Side-chain replacements in a minibinder for a tRNA-binding domain

The target is the tRNA-binding domain of methionine--tRNA ligase from Haloquadratum walsbyi. Its site spans strands and loops, with hydrophobic side chains set among charged, mostly acidic ones.

Target sequence: EFEELDLRVAEIIETEPIEDADKLARIVVDLGIEQRQLVAGIRQLHDLDDLIGETVVIVANLEKAEIFGVESNGMLLAAGADADLLTTREDADPGTSIQ

Starting design, a helical minibinder of 84 residues: SNLSRKEKVEVLSEGLKEVARLLPQFKIMIYDVLESMAKDKAKDPEKVSDKDIESAIALIKQAVASFLPGEERERFEKVLKLIQ

Predicted complex (target, then binder):
């Protein structure tokens, strides 16, 4: 059975390294009508504090998971080996759908 | 589950690699988890923490439930039941 991805613009509002997980970070994003927590493998590729306020794109209809004791309810989209984060050219509003 | 810890680590590692192959959007996160499981513990599966094992299970479940269709999803789900 085929399911569509729900891609949404979001804004990073909180980042935190995950204890005992060298490459993972806890990320909280604003989706406009709600906030979401997700786990992302970007800890060693980005300065986490510099990400706060950045406009990003997430997969919003992912099954929830608990990874290293941290709830992950979404997937942060990135390109290439350096995890270049997908964004919008004009900082679209949090919650905006990607078509 | 009748699987030894060594068998669980081996099955989960192969499962993660297969998910990364099938779902390239998960590669970055999967390889971070694989490296966490393998770091300093490559020679002794008993040193892979319960948290690492649970995280590998959770990541495979999330990826297959969200993105894999039909028979491939069921195959992974059956394997995960044996581990849990």
């Amino acid at each position: 059975e085929f399911e569509e991805l729900d891609l949404r613009v979001a804004e990073i509002i909180e980042t935190e390294p995950i204890e005992d997980a060298d490459k993972l970070a806890r990320i909280v994003v604003d989706l406009g009508i709600e906030q979401r927590q997700l786990v992302a493998g970007i800890r060693q590729l980005h300065d986490l504090d510099d990400l706060i306020g950045e406009t990003v794109v997430i997969v919003a209809n992912l099954e929830k998971a608990e990874i290293f004791g941290v709830e992950s309810n979404g997937m942060l989209l990135a390109a290439g080996a350096d995890a270049d984060l997908l964004t919008t050219r004009e900082d679209a509003d949090p919650g905006t759908s990607i078509q | 589950s009748n699987l030894s810890r060594k068998e669980k680590v081996e099955v989960l590692s192969e499962g993660l690699k297969e998910v990364a192959r099938l779902l390239p959007q998960f590669k970055i996160m999967i390889y971070d988890v694989l490296e966490s499981m393998a770091k300093d513990k490559a020679k002794d599966p008993e040193k892979v923490s319960d948290k690492d094992i649970e995280s590998a299970i959770a990541l495979i479940k999330q990826a297959v439930a969200s993105f894999l269709p039909g028979e491939e999803r069921e195959r992974f789900e059956k394997v995960l039941k044996l581990i849990q």

On the target, strands supply A65, I67 and M75, while loops supply E3, L5, D22, K23, L62, E63 and F68. The binder faces them mainly with helices 2 and 3. All structures and outcomes here are model predictions, and experiments might show otherwise. Each candidate is built on and compared with the current lead, initially the starting design.

(1) Q: What does F67->L do in helix 3? A: It ranks worse and is dropped. The binder's phenylalanine rests against target L5, L62 and M75, whereas the leucine version cannot be placed reliably. The smaller side chain probably fills this hydrophobic patch less well.

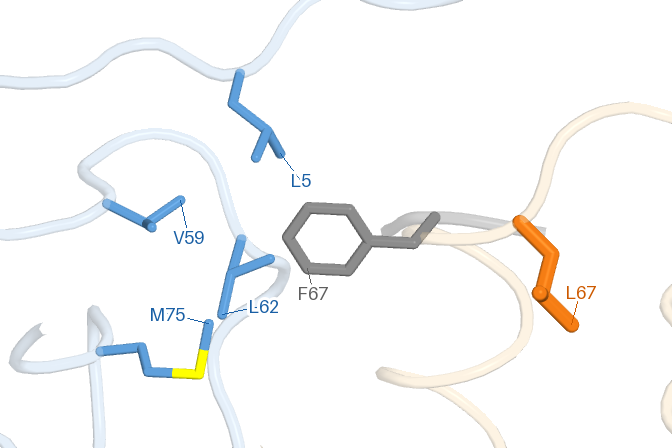
F67->L beside target L5, L62 and M75, with the old side chain gray, the new one orange and target residues blue. Throughout, dashed lines are the polar contacts of just the one model drawn; the text counts only contacts that most of the models share.

(2) Q: How does Q62->V, also in helix 3, fare? A: It ranks about the same, so glutamine stays. Valine still touches target L62 and A65, but its side chain cannot make glutamine's hydrogen bond to the E63 backbone. That bond seems dispensable here.

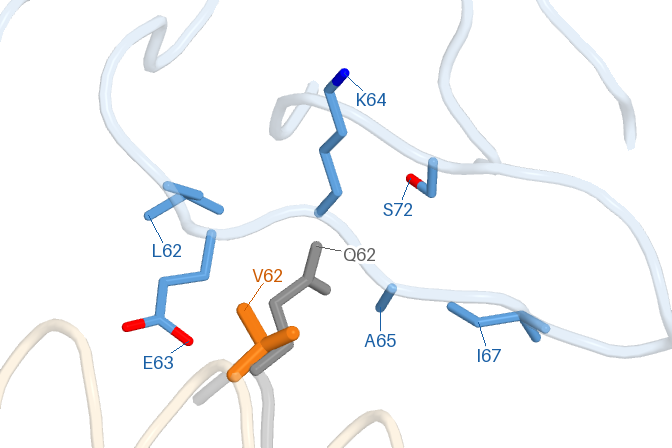
Q62->V with target L62, E63 and A65.

(3) Q: What follows from E35->D in helix 2? A: The ranking hardly moves, and the current lead stands. The shorter acid keeps the salt bridge to target K23 while giving up the packing against it, which suggests that this packing adds little.

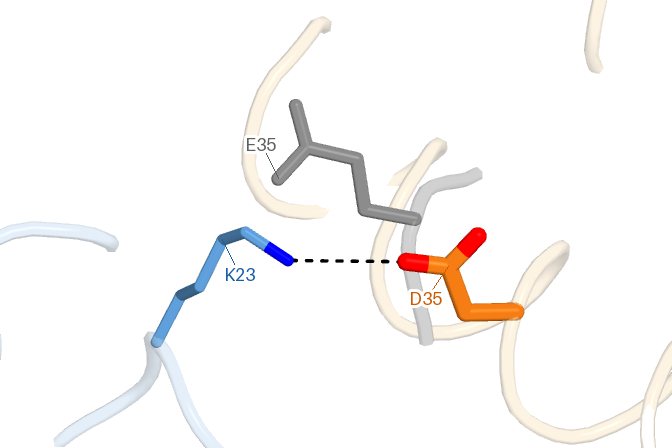
E35->D next to target K23.

(4) Q: Where does S66->K, in helix 3, leave the design? A: It ranks better and becomes the current lead. Serine hydrogen-bonds to the backbone of target E63. Lysine instead lies along E3, L5, N61 and L62, forming a salt bridge with E3 and a hydrogen bond to the N61 backbone. Its long stem and charged tip plausibly suit a hydrophobic patch with an acidic rim. Binder D32 also gains a salt bridge to target K23.

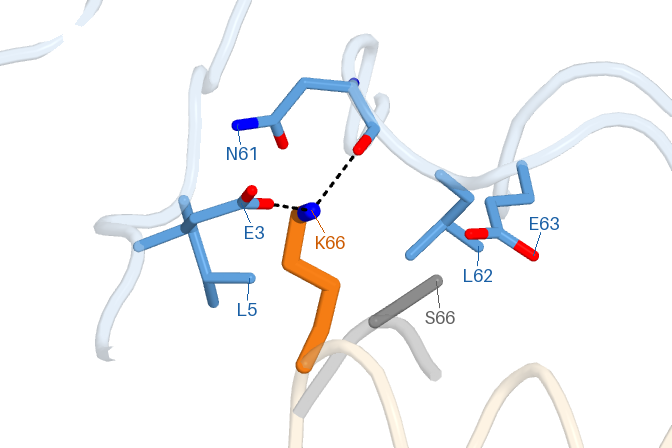
S66->K among target E3, L5, N61, L62 and E63.

(5) Q: And K66->Y at the same position? A: This candidate ranks far worse, so lysine is retained. No trustworthy pose emerges to show what becomes of lysine's contacts. Tyrosine may be too bulky for the space beside target L5 and L62.

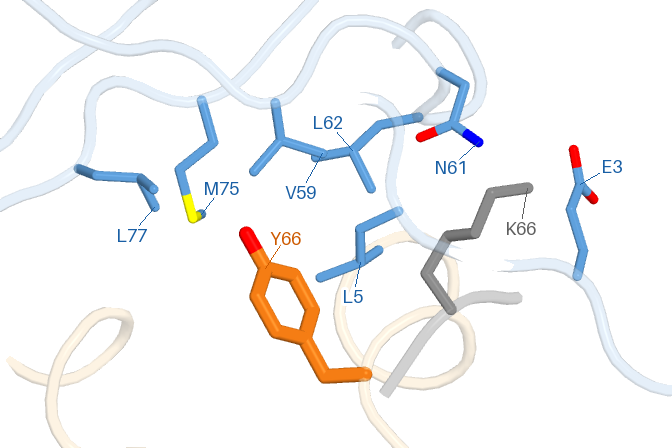
K66->Y near target E3, L5, N61 and L62.

(6) Q: What comes of I28->S + Q62->S + F67->Y, across helices 2 and 3? A: The set ranks far worse and is discarded. In the current lead, I28 touches target K23 and G41, Q62 meets E63 and A65, and F67 covers L5, L62 and M75. The candidate has no dependable pose. Lost packing or a hydroxyl in the hydrophobic patch could be responsible, but no single replacement can be blamed.

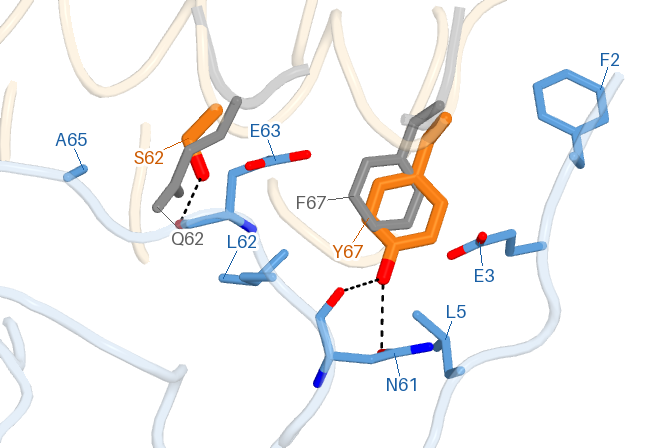
F67->Y and Q62->S near target L5, L62, E63 and A65, with the old binder laid onto the new pose.

(7) Q: How does the design respond to F26->I in helix 2? A: It ranks far worse, and the current lead is kept. Phenylalanine lies against target M75; with isoleucine, the binder's placement becomes uncertain. Aromatic rings pair well with methionine, and a branched aliphatic side chain may not reproduce that fit.

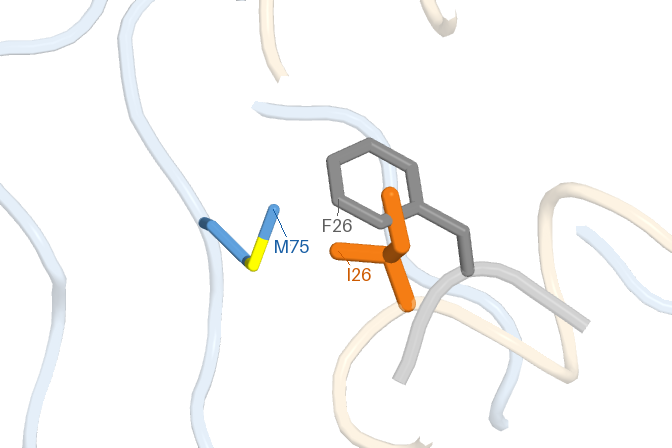
F26->I beside target M75.

(8) Q: What about A58->Y in helix 3? A: The candidate ranks worse, so alanine remains. Tyrosine keeps alanine's contact with target A65 and adds E66. However, binder E54 now sits near target E66, and binder D32 approaches the charge of target D22 while losing a hydrogen bond to its backbone. The large ring may shift the binder so that acids face acids.

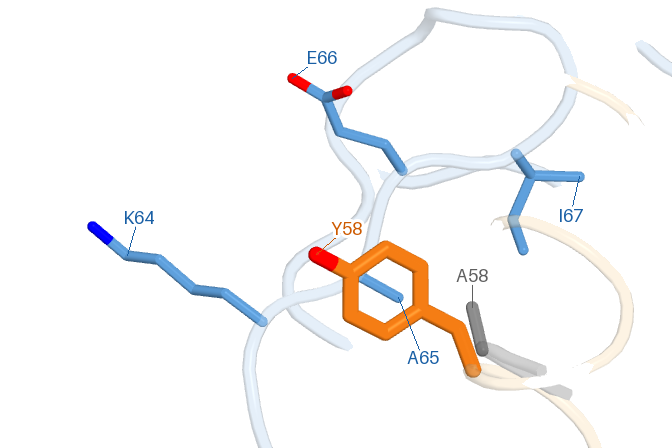
A58->Y with target A65, E66 and I67.

(9) Q: What is the effect of D52->L in helix 3? A: It ranks far better and takes over as the current lead. Aspartate only grazes target F68, while leucine settles against the ring. Giving this aromatic side chain a hydrophobic neighbour in place of a charge is the likely benefit, even though the salt bridge from binder D32 to target K23 disappears.

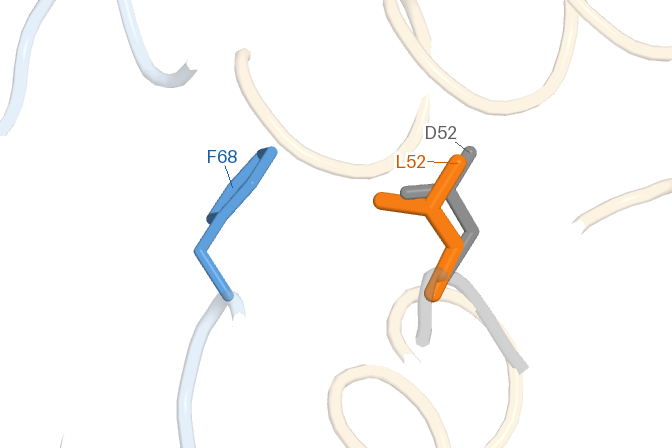
D52->L beside target F68.

(10) Q: How does S36->K in helix 2 compare? A: It ranks about level and is not adopted. Lysine touches target F68, as serine does, and adds a salt bridge to D22. That gain may be cancelled as binder D32 and E35 come close to the same acid and binder K51 leaves F68.

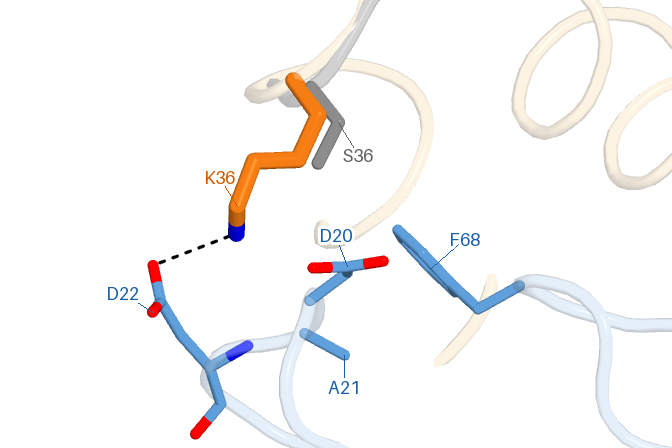
S36->K with target D20, D22 and F68.

(11) Q: What happens with S36->K + L52->Y + K66->H, in helices 2 and 3? A: Together they rank worse and are set aside. Binder K36 and Y52 preserve the contacts with target F68 and add hydrogen bonds to D20, and K36 pairs with D22. Binder H66 trades lysine's salt bridge to target E3 for a hydrogen bond. Elsewhere, some packing on target M75, L24 and A65 is lost. Since S36->K alone is neutral, suspicion falls on the other two or on the combination.

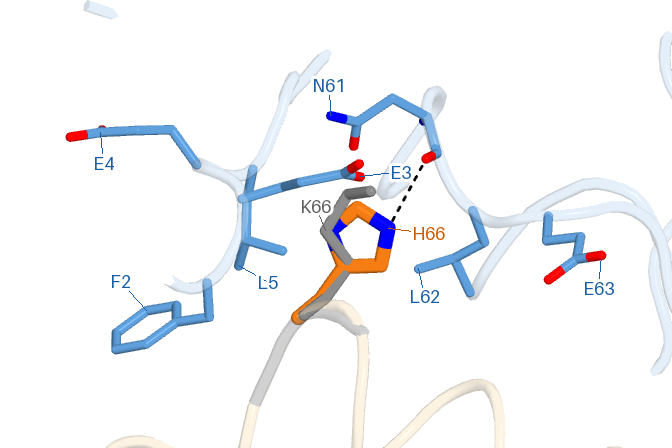
K66->H among target E3, L5, N61 and L62.

(12) Q: Where does I28->P + K66->S + F67->Y, in the same two helices, land? A: It ranks worse, leaving the current lead in place. Proline keeps isoleucine's contacts with target K23 and G41, though it tends to strain a helix. Serine loses the E3 salt bridge and merely skims the target's hydrophobic patch, while tyrosine holds M75 but not L5 or L62. Thinner coverage of that patch is a plausible cause, but the three effects cannot be separated.

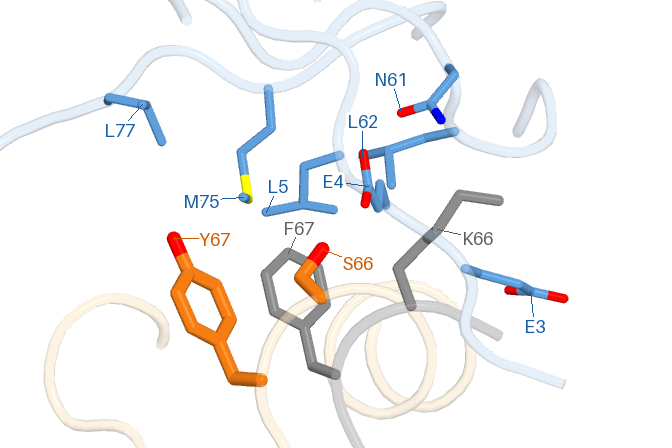
K66->S and F67->Y with target E3, L5, L62 and M75.

(13) Q: What does F26->Y + K66->H + P69->G bring, in helix 2, helix 3 and the following loop? A: It ranks slightly better and is now the current lead. Tyrosine keeps an aromatic ring on target M75. Histidine touches target L62 and bonds to the E63 backbone, without lysine's E3 salt bridge. Glycine only brushes target E1 and F2, where proline leans on F2. These contacts do not explain the small gain, and no one replacement earns the credit.

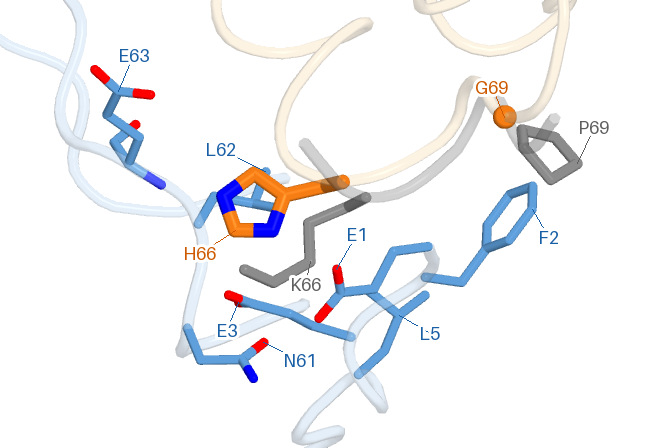
K66->H and P69->G near target E1, F2, L62 and E63.

(14) Q: How does Y31->D + A56->G + G69->P, across the same three segments, turn out? A: The ranking is essentially unchanged, and none is kept. Binder positions 31 and 56 have no lasting target contact before or after, and position 69 goes from a faint touch to no steady one. Their marginal role at the interface probably accounts for the tie.

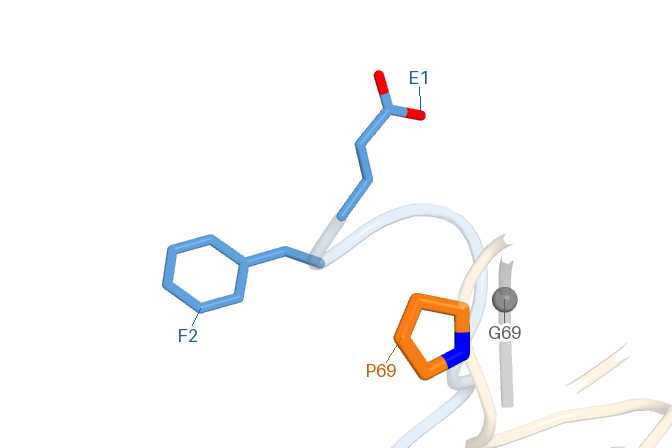
G69->P with target E1 and F2.

(15) Q: What results from E54->N in helix 3? A: It ranks much the same, so glutamate stays. Either side chain scarcely reaches target E66, so the charge seems to matter little. New contacts from binder H66 to target F2 and from binder R73 to target E3 bring no evident benefit.

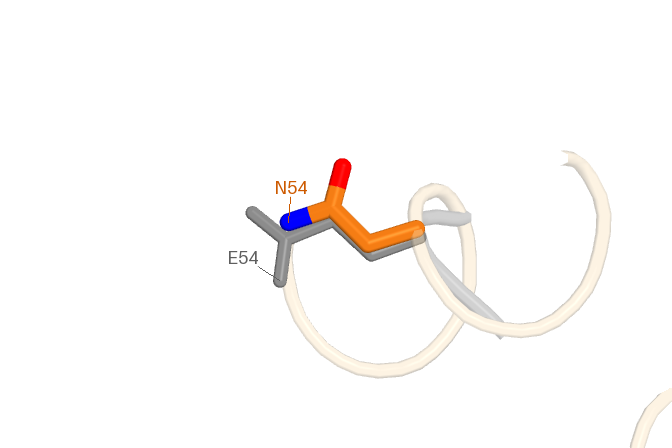
E54->N, with no target residue close enough to be drawn.

(16) Q: And S55->T, next along helix 3? A: It ranks on a par with the current lead, which is retained. Both side chains hydrogen-bond to the backbone of target F68. Threonine adds packing on target I67 and F68, while binder D32 loses touch with target L24. The shared hydroxyl may be what counts.

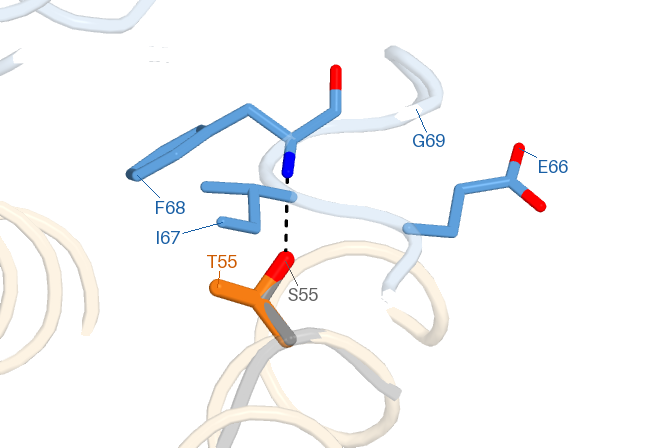
S55->T beside target I67 and F68.

The best design overall is candidate 13. It ranks far better than the start, differs from it by F26->Y + D52->L + S66->H + P69->G, and has a confidently predicted interface.

Final sequence: SNLSRKEKVEVLSEGLKEVARLLPQYKIMIYDVLESMAKDKAKDPEKVSDKLIESAIALIKQAVAHFLGGEERERFEKVLKLIQ

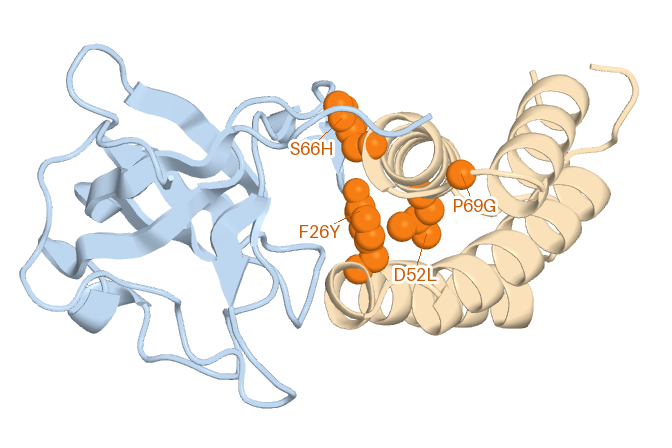
The whole final complex, with the target pale blue, the binder pale orange and side chains that differ from the start as orange spheres.

What, then, does this target want from a binder? The predictions favor hydrophobic cover in two places. Around target L5, L62 and M75, they favor phenylalanine at binder position 67 and an aromatic ring, phenylalanine or tyrosine, at 26. At neighbouring position 66, lysine outranks serine, and histidine serves in the best combination, so a salt bridge appears optional. At target F68, they favor leucine at binder position 52, the largest gain from a single replacement.

Around these anchors, the modelled binder pairs E35 with target K23, K39 with target D22 and K51 with target D20, and offers a hydroxyl from position 55 to the target's F68 backbone. Binder positions 35, 36, 54, 55 and 62 tolerate the single replacements tried. The predictions argue against aliphatic substitutes for the rings at 26 and 67, tyrosine at 58 or 66, and aspartate at 52. Tyrosine at 67 is also suspect, though it appears only in combinations.